# Minibinder design review: a Bacillota endonuclease/exonuclease/phosphatase family protein

Target sequence: MRIMTFNLRCDFPLDFGNRWNSRKEMIYNIMKNYNCDIIGIQECTNKMFKDIQDNIDNYNIVGSPRSKRFFVEKNDILVLKKHFIKENRTFWLSDNPDKIGTMKWYSLFPRICTTAIVKLENNQTIRVFNSHLDCLLPQAREYGLRKIMQTITEDEKKEQLPIILMGDFNATPNSKLIKDFSQGKFSNKRLVAVQDINKELYNHGTMGNFKGKENGVHIDYIFVSEEIEIINAEIVKYNVDGKYPSDHYPLIADVKIKSF

Starting binder: MLKIDESVINSPSFLEHLLQNIEQLKESGKFDKFFKLAKSAKKALKSFIKKNPKSSQIKQYKNALKFVEKLIKEGKKEK

Predicted starting complex, target first:
Amino acid sequence: MRIMTFNLRCDFPLDFGNRWNSRKEMIYNIMKNYNCDIIGIQECTNKMFKDIQDNIDNYNIVGSPRSKRFFVEKNDILVLKKHFIKENRTFWLSDNPDKIGTMKWYSLFPRICTTAIVKLENNQTIRVFNSHLDCLLPQAREYGLRKIMQTITEDEKKEQLPIILMGDFNATPNSKLIKDFSQGKFSNKRLVAVQDINKELYNHGTMGNFKGKENGVHIDYIFVSEEIEIINAEIVKYNVDGKYPSDHYPLIADVKIKSF
Amino acid sequence: MLKIDESVINSPSFLEHLLQNIEQLKESGKFDKFFKLAKSAKKALKSFIKKNPKSSQIKQYKNALKFVEKLIKEGKKEK
């Protein structure tokens, strides 16, 4: 099966020639041409979401916005319609994860994680998590990741499933956060980055700043549990005449759920 | 280089991205652009807080203002 994480870059007024309307067709082409079984998106606002729904018809989409406010971001999970979404929810990276718009007292903005239980067409079942960790405060970023892993631990008490955790971590491979996380310091459940199949990928940025920059920061990840075999991983450099679909590149992985 | 529209301040997502851009300009050593954008954001945040003292979001906007003020102070030392 194929998995993608893709920070779409919201329709930010100061992006000028890189506004959503100038990029959306390239994003549709990526979604159609790569035909990933599961896509985690970040920075998707209401207008962008409506445009995707109107132009992409082979996915079921789940997720809730970060707050009740207008024009807020979603961290949605897209699943090919040949698969079945058994359950889904969005939770807040806060002390009250079921209450909309909550955050830690030191945070500037609420952050969320969207999760789904997906029954694949071959009857294998997986649990998917998609998040976008804090971009401003390292303390909020670490708290968010710990909250996600705590939620995974609680969900595993109900049913043990293969885990996919993806998104924009806003942290580099050499950061304390990623080193500690990769060493299993956040829970007993070990998750491995798909980039580990080819460590040269860590020398390439997942951000290209709309310009195809090769040595940008590497802050986007797909982590999988031990039940999932990593076959391939790729940072997607798709562009049209040097115009890029986002300031991030998509990260894709080909994976196989091991036979039980 | 640009005045910050109130629509940017009124959108939490856009405000968050504005703060990130300001920090990135400072970290990349682009101090002329950094100070212009940071001072514009400070002014816009102060105006918003003054006009909306009873907003349910007022604490977040005050914290955003403190964050911008911290960046300006750091930028003066690093220049």
């Amino acid at each position: 099966m194929r998995i993608m994480t893709f920070n779409l870059r919201c329709d930010f007024p100061l992006d000028f020639g890189n506004r959503w309307n100038s990029r959306k067709e390239m994003i549709y082409n990526i979604m159609k041409n790569y035909n990933c079984d599961i896509i985690g998106i970040q920075e998707c606002t209401n207008k962008m979401f409506k445009d995707i729904q109107d132009n992409i018809d082979n996915y079921n989409i789940v997720g809730s916005p970060r707050s009740k406010r207008f024009f807020v971001e979603k961290n949605d999970i897209l699943v090919l319609k040949k698969h079945f979404i058994k359950e889904n929810r969005t939770f807040w990276l806060s002390d009250n994860p079921d209450k909309i718009g909550t955050m830690k007292w030191y945070s500037l903005f609420p952050r969320i994680c969207t999760t789904a239980i997906v029954k694949l067409e071959n009857n294998q079942t997986i649990r998917v998590f998609n998040s976008h960790l804090d971009c401003l405060l390292p303390q909020a970023r670490e708290y968010g990741l710990r909250k996600i892993m705590q939620t995974i631990t609680e969900d595993e008490k109900k049913e043990q499933l293969p885990i996919i955790l993806m998104g924009d971590f806003n942290a580099t491979p050499n950061s304390k956060l990623i080193k500690d996380f990769s060493q299993g310091k956040f829970s007993n459940k070990r998750l491995v980055a798909v980039q580990d199949i080819n460590k040269e990928l860590y020398n390439h940025g997942t951000m290209g700043n709309f310009k195809g920059k090769e040595n940008g920061v590497h802050i986007d990840y797909i982590f999988v549990s031990e039940e999932i075999e990593i076959i391939n991983a790729e940072i997607v450099k798709y562009n049209v005449d040097g115009k890029y679909p986002s300031d991030h590149y998509p990260l894709i992985a080909d994976v196989k759920i091991k036979s039980f | 280089m640009l005045k910050i529209d109130e629509s940017v301040i009124n959108s939490p997502s856009f405000l968050e991205h504005l703060l990130q851009n300001i920090e990135q300009l400072k970290e990349s050593g682009k101090f002329d652009k950094f100070f212009k954008l940071a001072k514009s954001a400070k002014k816009a945040l102060k105006s918003f807080i003054k006009k909306n003292p009873k907003s349910s979001q007022i604490k977040q906007y005050k914290n955003a203002l403190k964050f911008v003020e911290k960046l300006i102070k750091e930028g003066k030392k690093e220049k």

All structures and binding effects here are computed, and none of these binders has been made or tested.

## S11A and H17V

With S11A and H17V, the candidate scores far below the starting design and has no reliable pose. Binder Ser11 only grazes target Phe71, whereas His17, on helix 2, hydrogen-bonds to target Arg9 and Glu73 and lies against Cys10, Phe12 and Glu43. Valine cannot make those side-chain bonds, so H17V is the likelier cause, though it is not isolated.

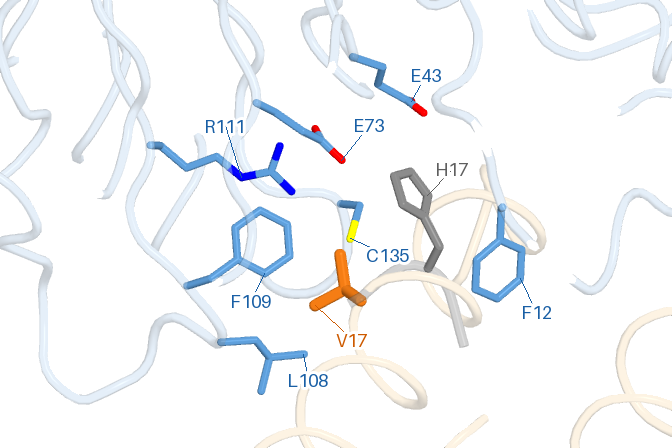
H17V near target Phe12, Glu43 and Glu73, with the old side chain gray, the new one orange and target residues blue. Throughout, dashed lines are the polar contacts of just the one model drawn; the text counts only contacts that most of the models share.

## N10E and L19V

Predicted affinity decreases with N10E and L19V, and the binding mode becomes uncertain. Binder Asn10 bonds to target Arg69 through its backbone, while Leu19 rests on target Phe109 and Leu136. Valine is shorter and less suited to a helix, but the added charge at position 10 could also matter.

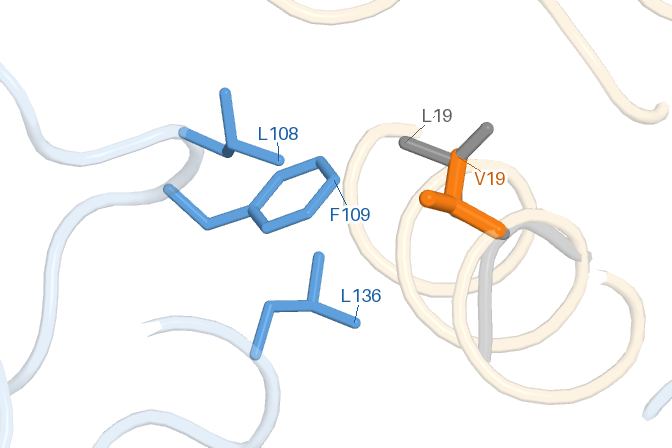
L19V with target Leu108, Phe109 and Leu136.

## A64Q and F67L

The pair A64Q and F67L ranks far worse, with no dependable pose. On binder helix 4, Phe67 covers target Leu108, Leu136 and Leu137, and Ala64 just reaches Leu108. Leucine may cover this nonpolar patch less well, or glutamine may crowd its edge.

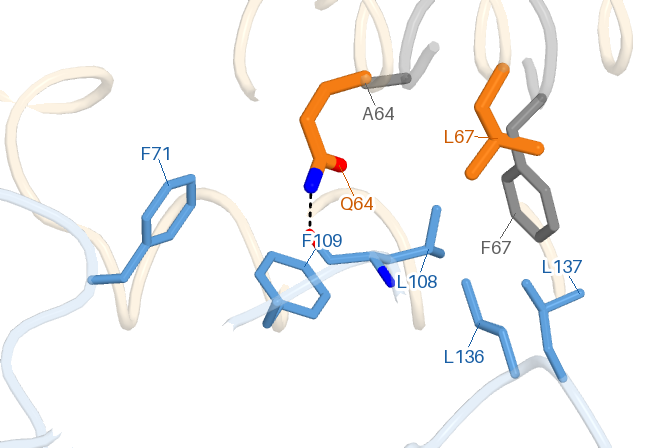
F67L and A64Q with target Leu108, Leu136 and Leu137.

## P12L and F14P

Computed binding stays about level with P12L and F14P. Binder position 12 moves from target Arg69 to Phe109 and Pro110, while position 14 keeps target Phe12 and trades Pro13 for Phe71. The new contacts bring no net benefit, so the starting design remains the parent sequence.

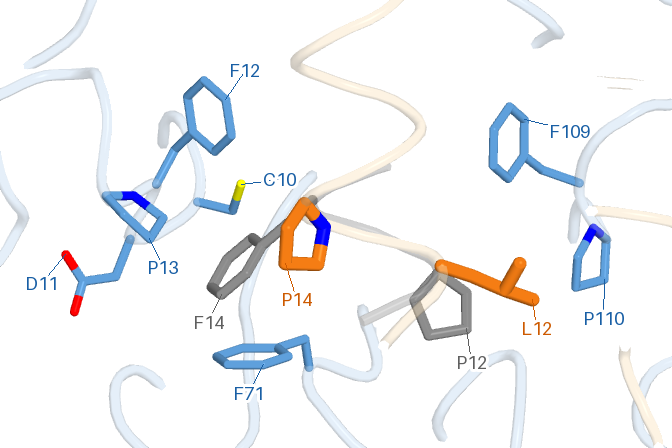
F14P and P12L with target Phe12, Pro13, Phe71, Phe109 and Pro110.

## S11I and E16Y

S11I with E16Y gives a much poorer predicted binder that cannot be placed confidently. Binder Ser11 has little contact to lose, but Glu16 forms salt bridges with target Arg66 and Arg111 and touches Phe109 and Cys135. A bulky, neutral tyrosine plausibly disrupts this site, although Ile11 may contribute.

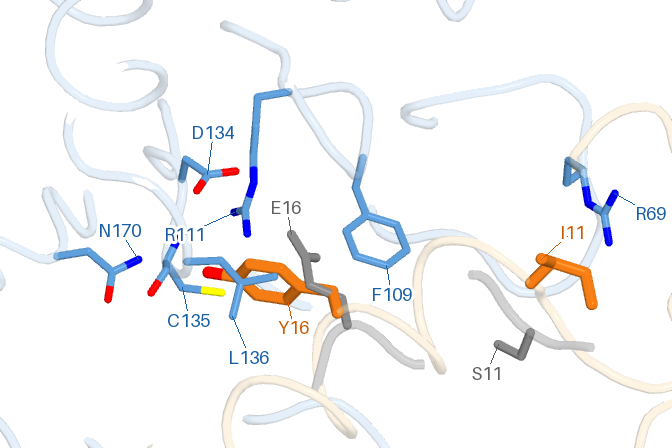
E16Y and S11I, overlaid on the parent's pose, with target Arg69, Phe109, Arg111 and Cys135.

## L19A and N21Y

Computed binding goes down sharply with L19A and N21Y, leaving no trustworthy pose. Alanine removes most of the binder side chain that meets target Phe109 and Leu136. Tyrosine adds bulk where binder Asn21 only skims target Arg9 and Phe12. Both candidates that shorten Leu19 fare worse, suggesting that its reach matters, but each carries another substitution.

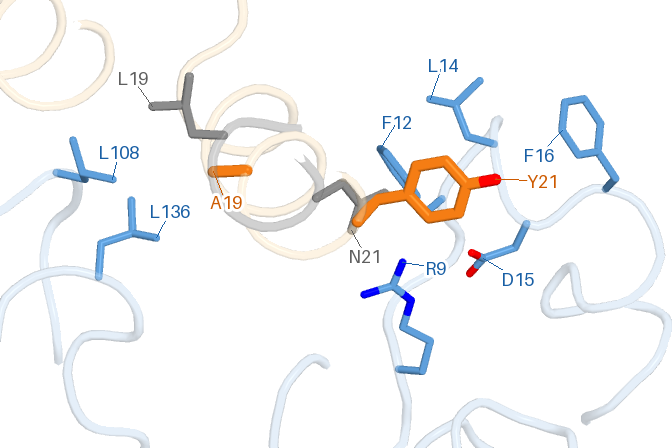
N21Y and L19A with target Arg9, Phe12, Leu108 and Leu136.

## F14N and N63K

The candidate carrying F14N and N63K scores above the parent sequence and replaces it. Binder Asn14 keeps the phenylalanine's contacts with target Phe12 and Pro13. Binder Asn63 hardly reaches the target, whereas Lys63 hydrogen-bonds to the backbone of target Trp105 and Ser107 and lies against Leu108. Nearby, binder Gln60 shifts from target Met103 to Phe109, and Phe67 loses Leu108.

Lysine's long chain and terminal amine suit exposed loop carbonyls. That may explain the gain, but neither substitution is tried alone.

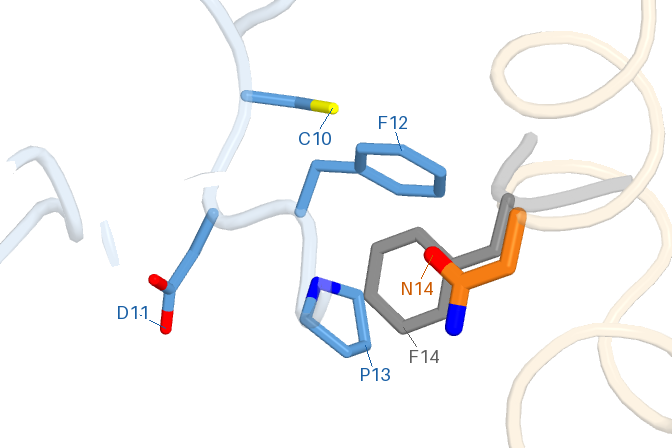
F14N with target Cys10, Asp11, Phe12 and Pro13.

## E16D

On its own, E16D ranks worse. Binder Asp16 keeps the salt bridges to target Arg66 and Arg111 and the Phe109 contact, but no longer touches Cys135. Elsewhere, binder Val8 loses target Pro13, and His17 gains a hydrogen bond to target Glu43. Since the charge is unchanged, glutamate's extra length appears to matter.

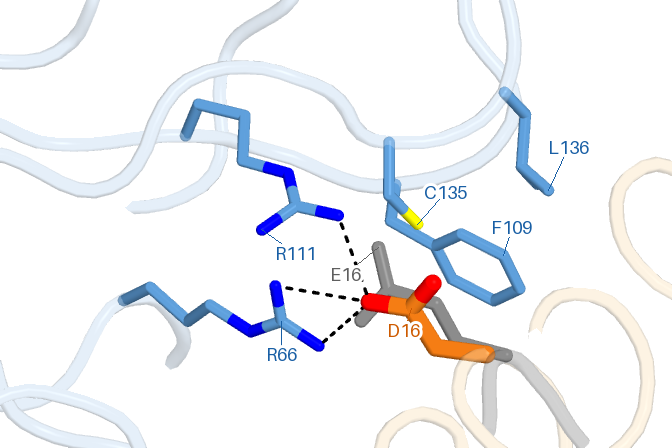
E16D with target Arg66, Phe109, Arg111 and Cys135.

## P12Y and H17Y

Predicted affinity decreases steeply with P12Y and H17Y, and no clear pose emerges. In this parent, binder Pro12 sits against target Phe70 and Phe71. Binder His17 fits among target Cys10, Phe12 and Glu43 while hydrogen-bonding to Glu73. Tyrosine may be too large at either position.

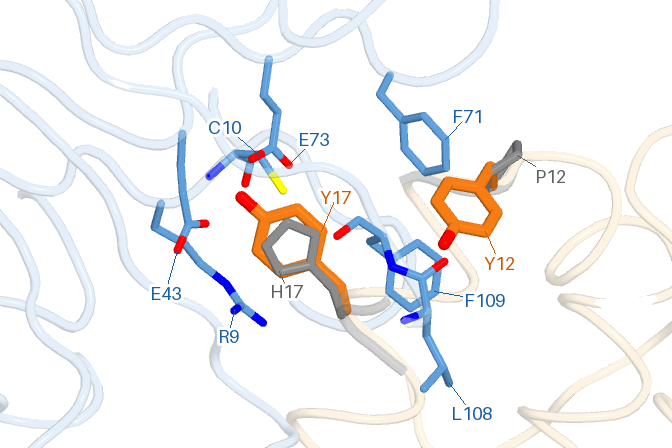
H17Y and P12Y, overlaid on the parent's pose, with target Cys10, Glu43, Phe71 and Glu73.

## E23Q

E23Q yields a better predicted binder, which becomes the parent sequence. Binder Glu23 only brushes target Cys135 and Leu136, but Gln23 hydrogen-bonds to the Leu136 backbone. Binder Phe67 also regains target Leu108. The gain belongs to this substitution, probably because an amide can donate a hydrogen bond where a carboxylate cannot, and places no charge beside a nonpolar patch.

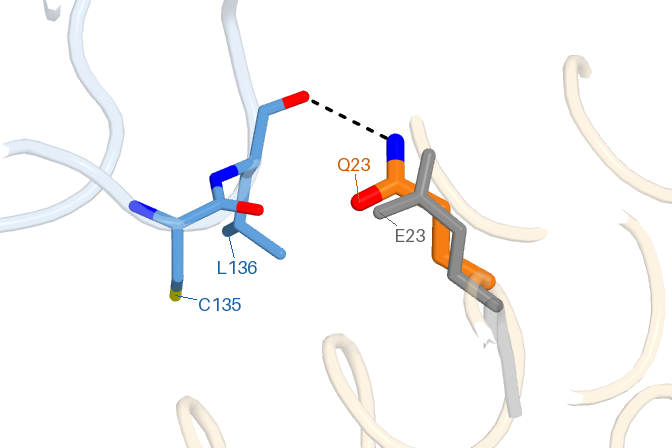
E23Q with target Cys135 and Leu136.

## L2I and P12L

Computed binding goes up with L2I and P12L, and both are carried forward. Binder Leu2 grazes target Phe16, while Ile2 makes no lasting contact. Binder Leu12 meets target Phe70, Phe71 and Phe109, as proline does in this parent, and His17 gains a hydrogen bond to target Glu43.

Leucine may fill the aromatic cluster better, but the contacts do not settle the cause. P12L gives no net gain in its earlier pairing with F14P, so any benefit may depend on context.

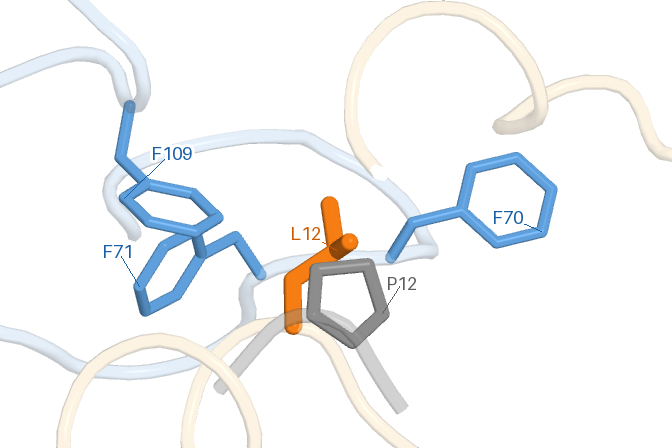
P12L with target Phe70, Phe71 and Phe109.

## N14M and E16M

Together, N14M and E16M score below the parent sequence. Binder Met14 touches target Phe12 and Pro13, just as asparagine does. Binder Met16 lies against target Arg66 and Phe109, but loses the salt bridges and the contacts with Phe71 and Cys135. Binder His17 also loses its bond to target Glu43, and Val8 shifts from target Leu14 to Pro13.

Removing the negative charge near target Glu73 and Asp134 might relieve repulsion, but the lost arginine pairing seems to matter more.

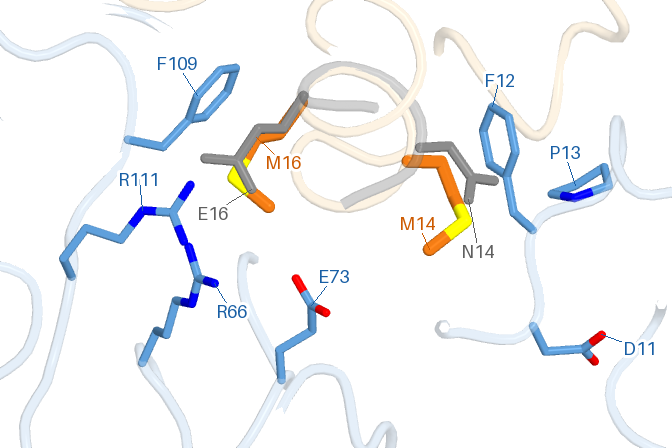
E16M and N14M with target Phe12, Pro13, Arg66, Phe109 and Arg111.

## L12I

L12I ranks about the same as the parent sequence, which is retained. Binder Ile12 meets target Phe70, Phe71 and Phe109 as leucine does, suggesting that this cluster accepts either branching pattern. The bond from binder His17 to target Glu43 disappears at no evident cost.

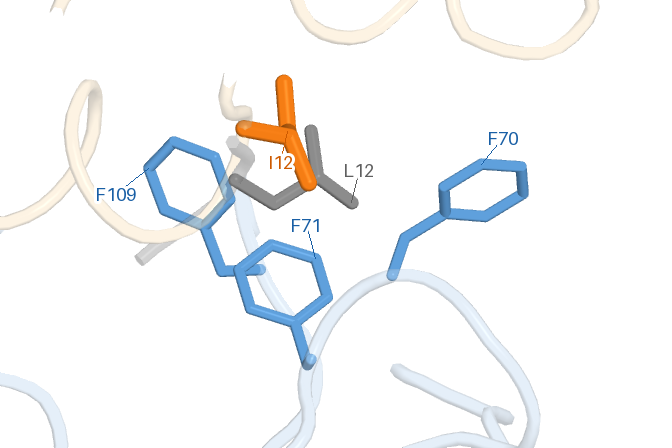
L12I with target Phe70, Phe71 and Phe109.

## E16I and H17K

The candidate with E16I and H17K is a poorer predicted binder. Of glutamate's target partners, binder Ile16 keeps only Phe109. Binder Lys17 stays against target Cys10 and Phe12 and forms a salt bridge with Glu43, but also presses against the positively charged Arg9. Binder Ser13 loses target Phe71. The new salt bridge apparently cannot offset these changes, though each substitution's share is unknown.

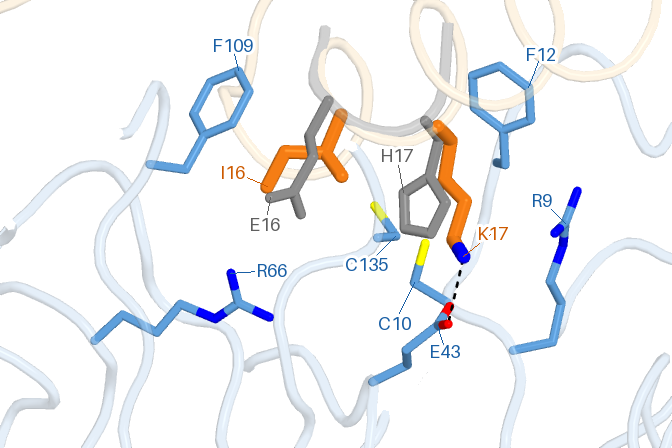
E16I and H17K with target Arg9, Glu43, Arg66 and Phe109.

## V8I

Predicted affinity is essentially unchanged by V8I, and valine stays. On binder helix 1, Ile8 keeps target Leu14 but loses Phe12, so the larger side chain adds no new partner. Binder His17 again loses its bond to target Glu43, which suggests that this bond is dispensable.

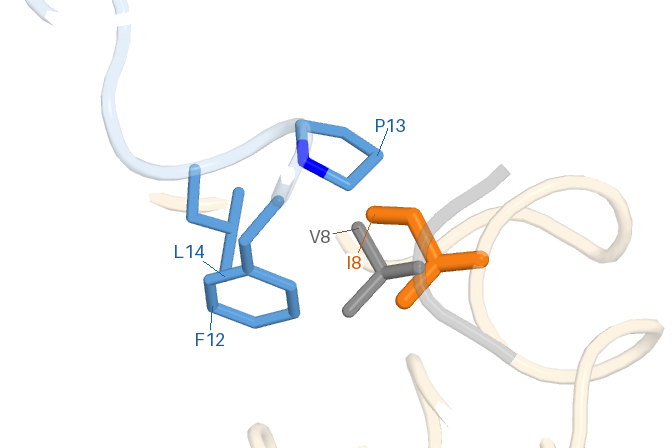
V8I with target Phe12, Pro13 and Leu14.

## The resulting design

The best design carries L2I, P12L, F14N, E23Q and N63K. It scores far above the start, and its interface is predicted with confidence.

Final binder: MIKIDESVINSLSNLEHLLQNIQQLKESGKFDKFFKLAKSAKKALKSFIKKNPKSSQIKQYKKALKFVEKLIKEGKKEK

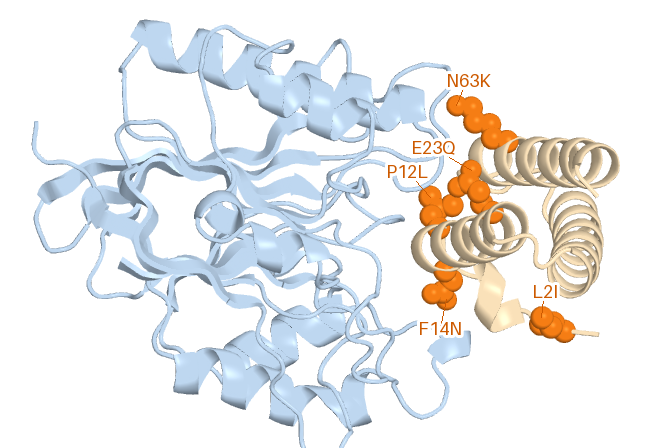
The final complex, with the target pale blue, the binder pale orange and the side chains that differ from the start as orange spheres.

## What the predictions favor

Binder helix 2 carries most of the modelled interface. The predictions favor glutamate at position 16, with the charge to pair with target Arg66 and Arg111 and the length to reach Cys135. They also favor keeping His17 beside target Cys10, Phe12 and Glu43, although it is only ever replaced alongside another substitution.

Nonpolar target surfaces suit leucine or isoleucine at binder position 12, against Phe70, Phe71 and Phe109. They also suit binder Leu19 against Phe109 and Leu136, and binder Phe67 against Leu108 and Leu136. Target loop backbones suit hydrogen-bond donors: binder Gln23 at Leu136 and, less certainly, binder Lys63 at Trp105 and Ser107. Binder position 14 needs no aromatic ring, and position 8 accepts valine or isoleucine.

The clearest things to avoid are a shorter acid at binder position 16 and glutamate at 23. Paired substitutions also argue against neutral residues at 16, valine, tyrosine or lysine at 17, and smaller side chains at 19 or 67.